# A nanobody against a CheX-like domain

The target is a chemotaxis phosphatase CheX-like domain-containing protein from unclassified Verrucomicrobiota, and the binder is a 125-residue nanobody. None of these designs has been made or assayed, so all structures and outcomes are computed.

Target sequence: MDETHLKIFIKGTTNYFGQIAREAAEIGTPYLKEDNDNVILDYSAVIGISGSYRGCVYYTAPKEMIRKLIIHMGEHNADDALCADFVGEIANTIAGNAQEELGAGFMISVPIVLAGNPGSVRFPKDAPTFVIPIIWQGNKSYLLICVGESITA

Starting design: QVQLQESGGGLVQAGGSLRLSCAASGRTFSRYSVGWFRQAPGKEREFVATIEALGGVTYYTDSVKGRFTISRDNAKNTVYLQMNSLKPDDTAVYYCAAKRYYSGRYSEPEKYDYWGQGTQVTVSS

The two are predicted to dock like this:
């Protein structure tokens, strides 16, 4: 996964958060995930990538940030079910926006959504994992991208 | 479970305006994205516009951008499609549809679980 591909995710993420937050979220500098970095927050969603690519897209966020976003959009009853569903939609939209740019060969699955901390998450070792911090109103969430080209036939 | 009822269709001259409404019944309407699709005689159903469950994000097919505006009022369980500068090519049966929040892409009709019965829009030249 190269700089051009990372820019696609950053652009789609910036645009999406600009719409839902009605103000720009700060997109931090991407960095490489270390093997023992355990970036797991209160809600997570994972999307499998297949086709011309292989890997996953993973979004994780603290409850405080998700509740604030939901309330900011006009829904005052931000229970755990709605927070989890919204984290799933964030992941789905970011992956879907990347698909628009990368083409139909970037196939995405339905998100698997997790509420709570599973202790650890292991990513595929076939490609490096990049971490993109997303900051809004003092809360930090993370988009993790572990995507490589599928060249074995 | 969601039930959808469209209204607001009719006959209008080219250049005119119509506002379609999609009224929903169901306790969890705010958990569904709602889309408008249209089908002209002899054609496949095509995507028009979608609004996300919480109302922050909208999508439009290119041929309606700048002319159509989708909006939602979750307190009234209603989604609206304001159609301005109507053209004869906009003549179709318009359907509203609801899908679960992260279930597939907004433009794929097969990903929508609930459908209204449709309302006819006819634009005369």
């Amino acid at each position: 996964m190269d700089e051009t591909h990372l820019k696609i995710f950053i652009k789609g993420t910036t645009n999406y958060f600009g719409q839902i937050a009605r103000e720009a979220a700060e997109i931090g500098t991407p960095y490489l995930k270390e093997d023992n970095d355990n970036v797991i927050l209160d809600y997570s969603a994972v999307i499998g990538i297949s086709g011309s690519y292989r890997g996953c897209v993973y979004y994780t966020a603290p409850k405080e940030m998700i509740r604030k976003l939901i309330i900011h959009m006009g829904e005052h009853n931000a229970d755990d079910a709605l927070c989890a569903d919204f984290v799933g939609e964030i992941a789905n939209t970011i992956a879907g926006n990347a698909q628009e740019e990368l083409g139909a060969g970037f196939m995405i699955s339905v998100p698997i959504v997790l509420a709570g901390n599973p202790g650890s998450v292991r990513f595929p070792k076939d490609a490096p994992t990049f971490v993109i911090p997303i900051i809004w109103q003092g809360n930090k969430s993370y988009l993790l991208i572990c995507v490589g080209e599928s060249i074995t036939a | 479970q969601v039930q959808l009822q469209e209204s607001g269709g009719g006959l209008v001259q080219a250049g005119g305006s119509l506002r379609l409404s999609c009224a929903a019944s169901g306790r969890t309407f705010s958990r569904y994205s709602v889309g408008w699709f249209r089908q002209a005689p002899g054609k496949e159903r095509e995507f028009v516009a979608t609004i996300e469950a919480l109302g922050g994000v909208t999508y439009y097919t290119d041929s309606v951008k700048g002319r159509f505006t989708i909006s939602r009022d979750n307190a009234k369980n209603t989604v609206y499609l304001q159609m301005n500068s109507l053209k004869p090519d906009d003549t179709a049966v318009y359907y509203c549809a609801a899908k679960r929040y992260y279930s597939g892409r907004y433009s794929e009709p097969e990903k929508y679980d609930y459908w209204g019965q449709g309302t006819q829009v006819t634009v005369s030249s």

Numbering runs sequentially along each chain, not by an antibody scheme. The nanobody sits on a mostly helical surface. In CDR2, Leu54 lies against target Ile70, Met73, Glu75 and Phe86, and Val57 against target Tyr16 and Gln19. Binder Glu52 hydrogen-bonds to target Thr93, close to the target's like-charged Glu89.

In CDR3, Tyr101 and Tyr102 cover the target helix bearing Asp85 and Glu89, while Arg105 forms a salt bridge with target Glu100. Arg31 of CDR1 rests on target Leu82.

## Ser30→Phe/Leu54→Gly

Following Ser30→Phe/Leu54→Gly, the complex shows weaker predicted binding than the starting design. Ser30 only grazes target Glu75, whereas Leu54 covers a largely nonpolar patch that glycine cannot fill. That loss is the likelier cause, although the mutant cannot be placed reliably.

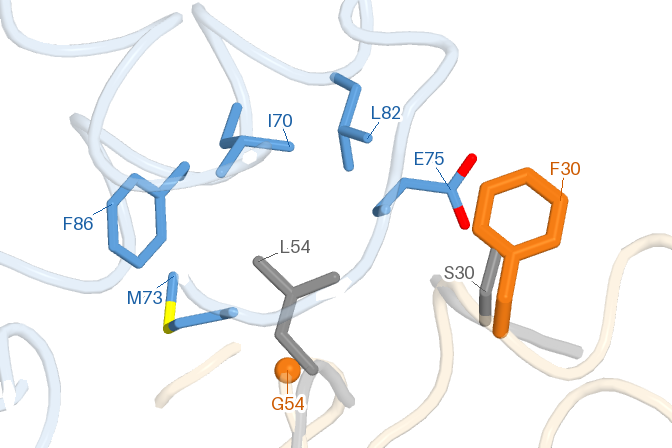
Ser30→Phe/Leu54→Gly on the earlier pose near target Met73, Glu75 and Phe86, with old side chains gray, new ones orange and target residues blue. In every panel, a dashed line is a polar contact in that particular model; the description keeps to bonds found in a majority of the models.

## Tyr102→Phe/Gly104→Lys

With Tyr102→Phe/Gly104→Lys in place, predicted engagement is far worse than at the start, and the pose is uncertain. Phenylalanine keeps the ring that meets target Gly88 and Pro111. Lysine adds bulk and charge where glycine skims target Asn92, so crowding there is plausible.

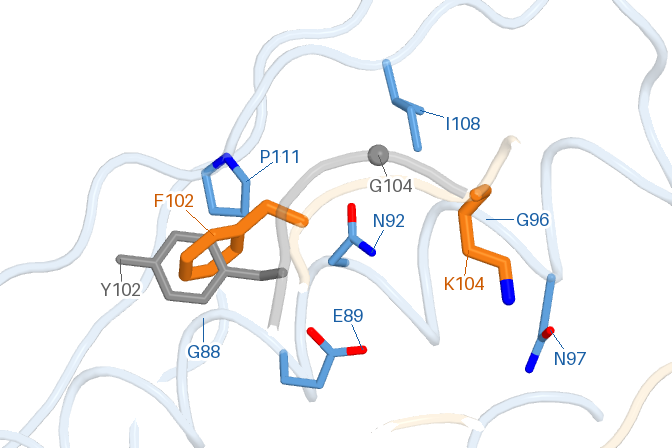
Tyr102→Phe/Gly104→Lys beside target Glu89, Asn92 and Pro111.

## Tyr102→Met/Gly104→Asn

Taken as a whole, the Tyr102→Met/Gly104→Asn mutant is expected to bind far less tightly than the starting design. No dependable pose emerges. Either losing the ring against the target helix or adding a side chain beside target Asn92 could be responsible.

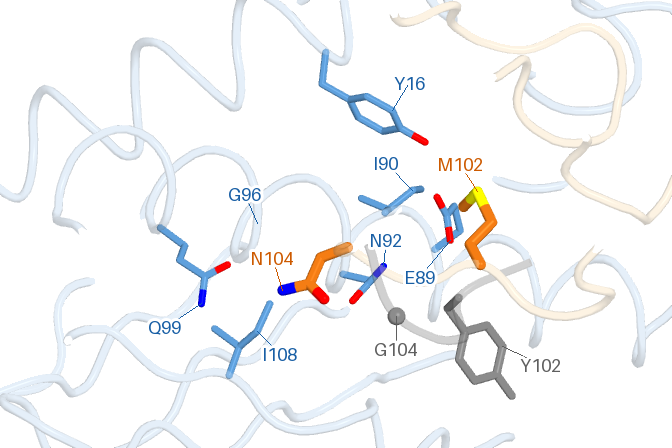
Tyr102→Met/Gly104→Asn on the earlier pose, near target Glu89 and Asn92.

## Val57→Gly/Thr58→Ser

The binder carrying Val57→Gly/Thr58→Ser is computed to bind more weakly than the starting design. Both substitutions remove branched side chains near target Gln19. Lost packing and a looser CDR2 may explain the result, but the new contacts are unresolved.

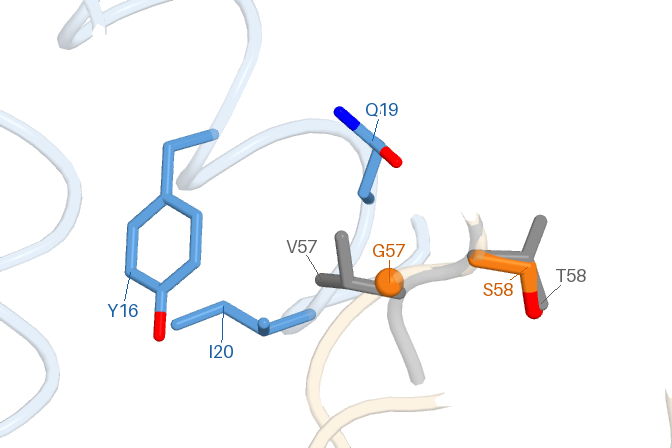
Val57→Gly/Thr58→Ser on the earlier pose, near target Tyr16 and Gln19.

## Glu52→Arg/Arg105→Gly

Glu52→Arg/Arg105→Gly appears detrimental to predicted binding, so the starting design stays. Arginine at 52 might in principle pair with target Glu89, but no reliable pose supports this. The mutant also gives up the side chains that bond to target Thr93 and Glu100.

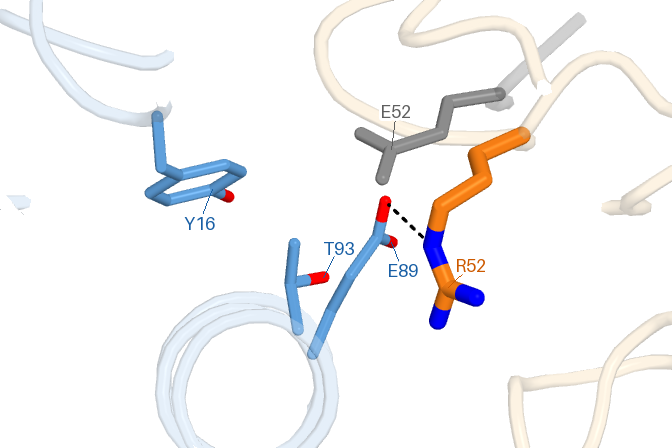
Glu52→Arg beside target Tyr16, Glu89 and Thr93.

## Val57→Pro/Tyr101→Trp

The predicted effect of Val57→Pro/Tyr101→Trp is improved engagement over the start, and both substitutions are carried forward. Proline keeps valine's contacts and adds target Ile20, while tryptophan keeps tyrosine's and reaches target Leu82. A stiffer loop and a broader ring may both help.

Hydrogen bonds also form from the binder's Thr58 backbone to target Gln19 and from binder Arg105 to target Asn97. Binder Glu52 loses its bond to target Thr93.

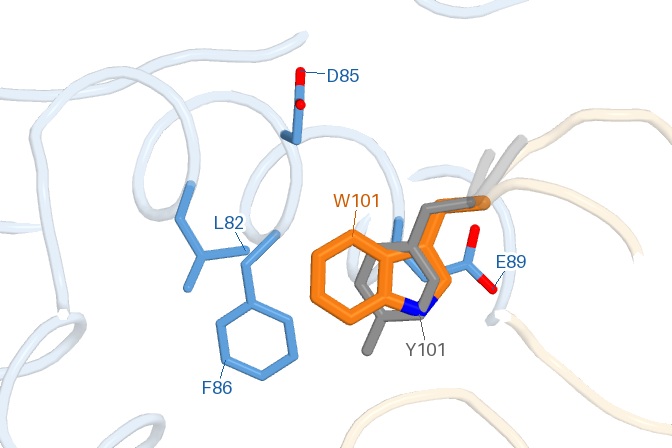
Tyr101→Trp beside target Leu82, Asp85, Phe86 and Glu89.

## Trp101→Tyr/Tyr106→Gln

Following Trp101→Tyr/Tyr106→Gln, modelled binding is impaired relative to the best design so far. The restored tyrosine only brushes target Glu89, and glutamine loses Tyr106's hydrogen bond to target Glu100. Binder Arg105 also loses its bonds to target Asn97 and Glu100. Gains elsewhere, including a salt bridge from binder Arg100 to target Asp85, apparently do not compensate.

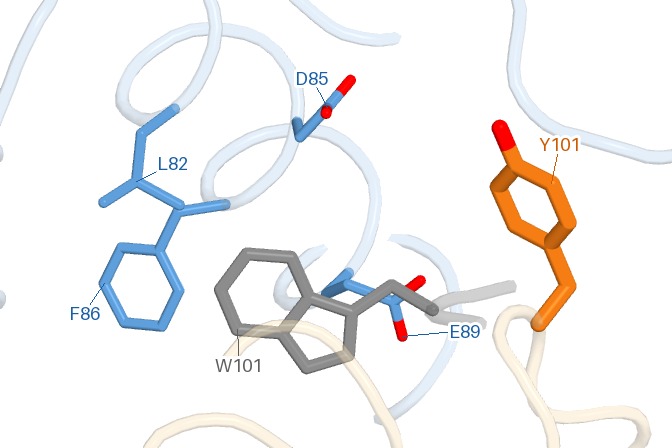
Trp101→Tyr beside target Leu82, Asp85, Phe86 and Glu89.

## Gly56→Tyr/Tyr102→Phe

With Gly56→Tyr/Tyr102→Phe in place, predicted engagement exceeds that of the best design so far, and both are kept. Tyr56 packs against target Ile20, Arg22 and Met73, a surface glycine hardly reaches, which plausibly supplies the gain. Phe102 trades target Asn92 for Val113. Elsewhere, binder Leu54 regains target Phe86, and binder Ser30 loses a hydrogen bond to target Glu75.

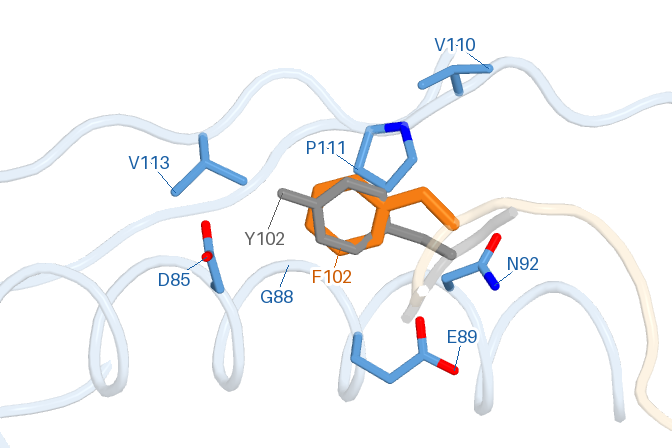
Tyr102→Phe beside target Glu89, Asn92, Pro111 and Val113.

## Tyr59→Asn/Phe102→Trp

The Tyr59→Asn/Phe102→Trp mutant is expected to bind more tightly than the best design so far, and replaces it. Tryptophan adds target Val110 and a hydrogen bond to the backbone of target Asp85, which phenylalanine's ring cannot donate. Asn59 makes no lasting contact, so the indole is the likelier contributor. The binder's Gly104 backbone also bonds to target Asn92, while its Pro57 leaves target Ile20.

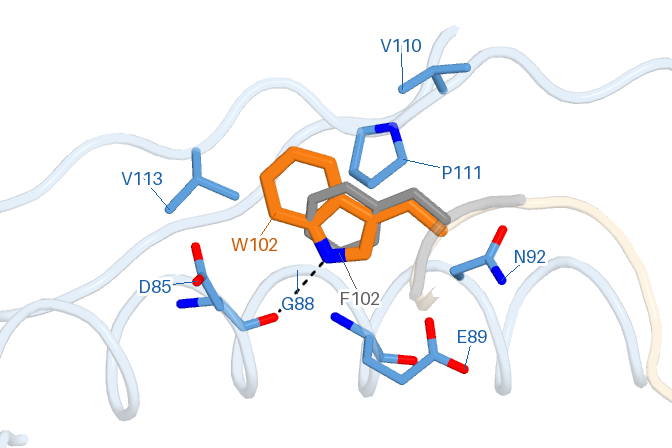
Phe102→Trp beside target Asp85, Val110, Pro111 and Val113.

## Glu52→Arg/Tyr56→Phe

The binder carrying Glu52→Arg/Tyr56→Phe is computed to bind far more weakly than the best design so far, with no settled pose. Phenylalanine lacks the hydroxyl that presumably makes Tyr56's hydrogen bond to target Arg22. Arg52 now features in two weakened mutants, suggesting a poor fit despite the nearby negative charge.

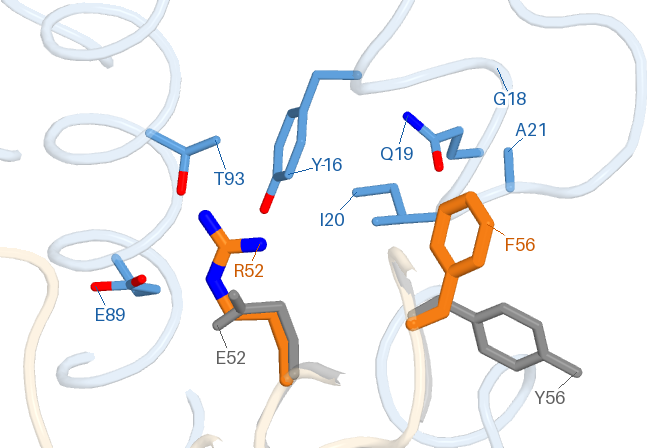
Glu52→Arg/Tyr56→Phe on the earlier pose, near target Ile20, Glu89 and Thr93.

## Leu54→Met/Tyr56→Ile

Leu54→Met/Tyr56→Ile appears strongly detrimental to predicted binding and is not kept. Both new residues are hydrophobic, so the surface around target Ile20, Met73 and Phe86 may select for shape too. Without a trustworthy pose, this remains conjecture.

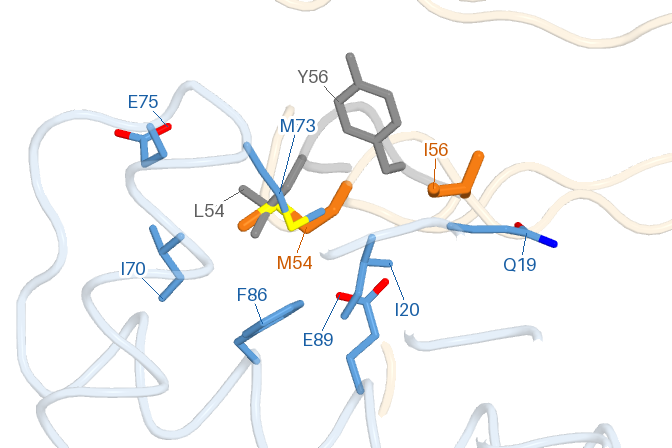
Leu54→Met/Tyr56→Ile beside target Ile20, Met73 and Phe86.

## Trp101→Tyr/Trp102→Asn

The modelled effect of Trp101→Tyr/Trp102→Asn is greatly reduced engagement relative to the best design so far. The mutant's placement is unclear, but shrinking both indoles probably strips away much of the packing around target Asp85, Glu89 and Pro111.

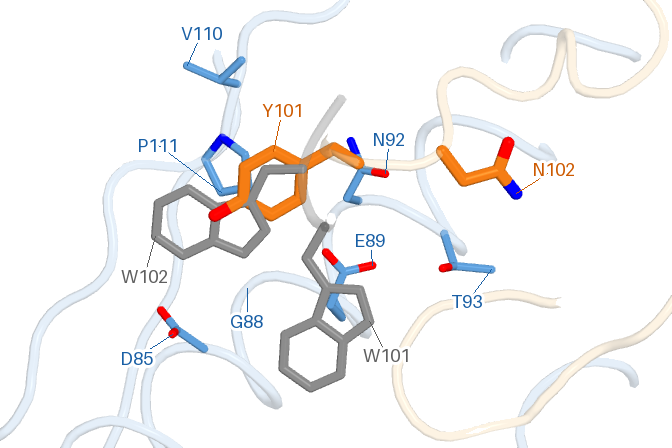
Trp101→Tyr/Trp102→Asn beside target Asp85, Glu89 and Pro111.

## Trp101→Glu/Trp102→Phe

Following Trp101→Glu/Trp102→Phe, predicted binding falls far below that of the best design so far, and no clear pose remains. Phe102 is tolerated in an earlier design, which casts suspicion on Glu101. It replaces a broad ring with a negative charge beside target Asp85 and Glu89.

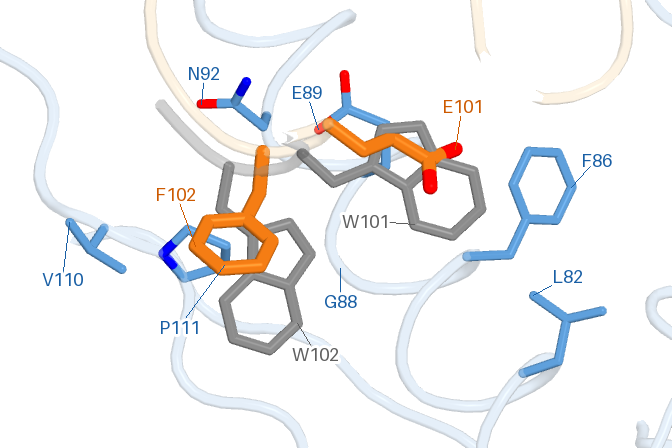
Trp101→Glu/Trp102→Phe on the earlier pose, near target Phe86, Glu89 and Pro111.

## Tyr56→Glu/Trp102→Asp

With Tyr56→Glu/Trp102→Asp in place, computed engagement is far worse than for the best design so far. The new contacts cannot be assigned. Two packing rings disappear, and aspartate may also be repelled by target Asp85 and Glu89.

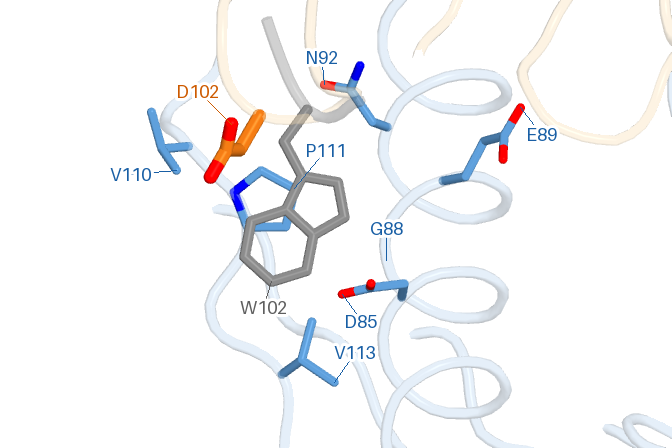
Trp102→Asp beside target Asp85, Glu89 and Val110.

## Tyr56→Arg/Arg105→Lys

The Tyr56→Arg/Arg105→Lys mutant is expected to bind far less tightly than the best design so far. Arg56 still meets target Ile20 and Met73 and bonds to the backbone of target Gln19 and Ile20, but loses target Arg22. Lys105 keeps the salt bridge to target Glu100 while losing target Gly96 and Asn97, so charge alone may not suffice there.

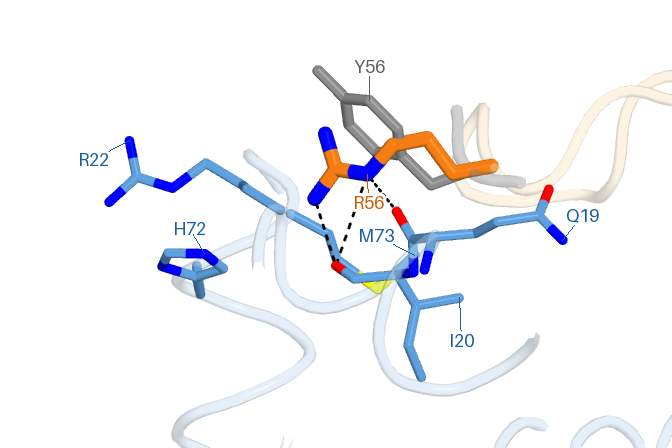
Tyr56→Arg beside target Gln19, Ile20, Arg22 and Met73.

## Arg31→Asp/Leu54→Arg

The binder carrying Arg31→Asp/Leu54→Arg is predicted to bind far more weakly than the best design so far, in which Arg31 forms a salt bridge with target Asp85. Aspartate could turn that attraction into repulsion, while Arg54 would bring charge into a mostly nonpolar patch. The pose is too uncertain to confirm either.

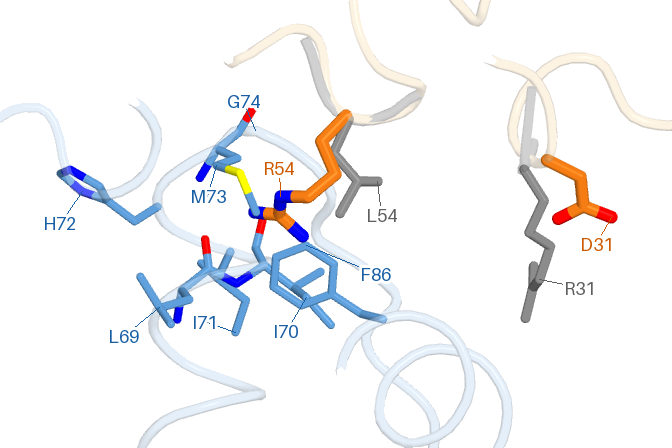
Arg31→Asp/Leu54→Arg on the earlier pose, near target Ile70, Met73 and Phe86.

## Leu54→Gly/Pro57→Ala

Leu54→Gly/Pro57→Ala appears severely detrimental to modelled binding, leaving the best design so far unchanged. No firm pose results. Glycine presumably uncovers target Ile70 and Phe86, while alanine relaxes proline's constraint on the loop.

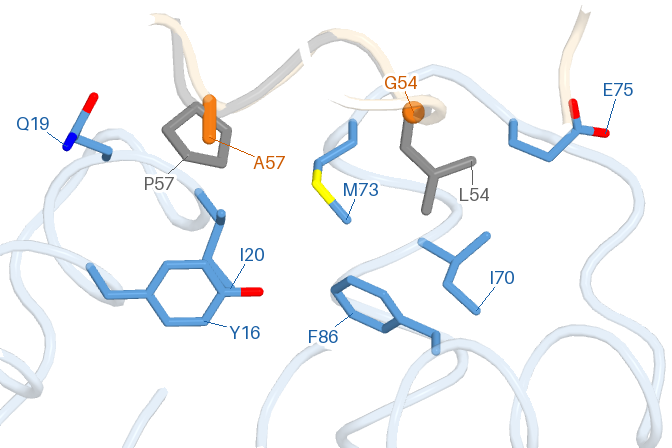
Leu54→Gly/Pro57→Ala on the earlier pose, near target Tyr16, Ile70 and Phe86.

## What the target wants

The best design overall carries Gly56→Tyr/Val57→Pro/Tyr59→Asn/Tyr101→Trp/Tyr102→Trp. It is predicted to bind far better than the starting design, through an interface modelled with moderate confidence.

Final design: QVQLQESGGGLVQAGGSLRLSCAASGRTFSRYSVGWFRQAPGKEREFVATIEALGYPTNYTDSVKGRFTISRDNAKNTVYLQMNSLKPDDTAVYYCAAKRWWSGRYSEPEKYDYWGQGTQVTVSS

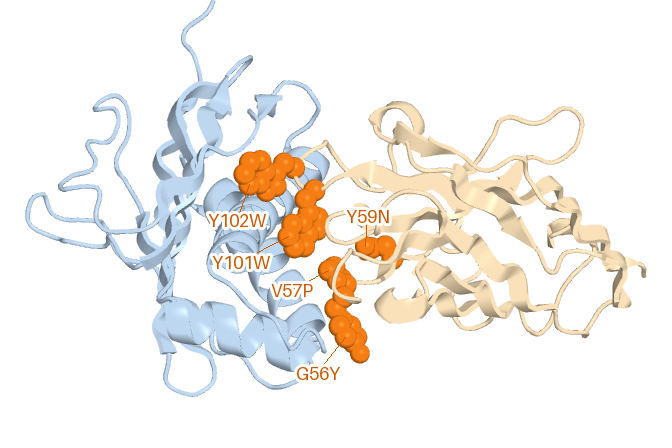
The final complex, with the target pale blue, the binder pale orange and side chains that differ from the start as orange spheres.

Because every mutant pairs two substitutions, preferences at single positions are inferred. In CDR3, the predictions favor tryptophans at 101 and 102, spanning the target's Leu82–Glu89 stretch and reaching its Val110, Pro111 and Val113. They also favor keeping glycine at 104, beside target Asn92, and arginine at 105, which engages both Asn97 and Glu100 of the target.

In CDR2, they favor leucine at 54 on the nonpolar patch, tyrosine at 56 for packing and hydrogen bonding, and proline at 57. In CDR1, Arg31 complements target Asp85.

They disfavor acidic residues at binder positions 31, 101 and 102, glycine at 54 or 57, and charged residues at 54 or 56. Even the tempting charge reversal at binder Glu52, next to target Glu89, occurs only in mutants predicted to bind more weakly.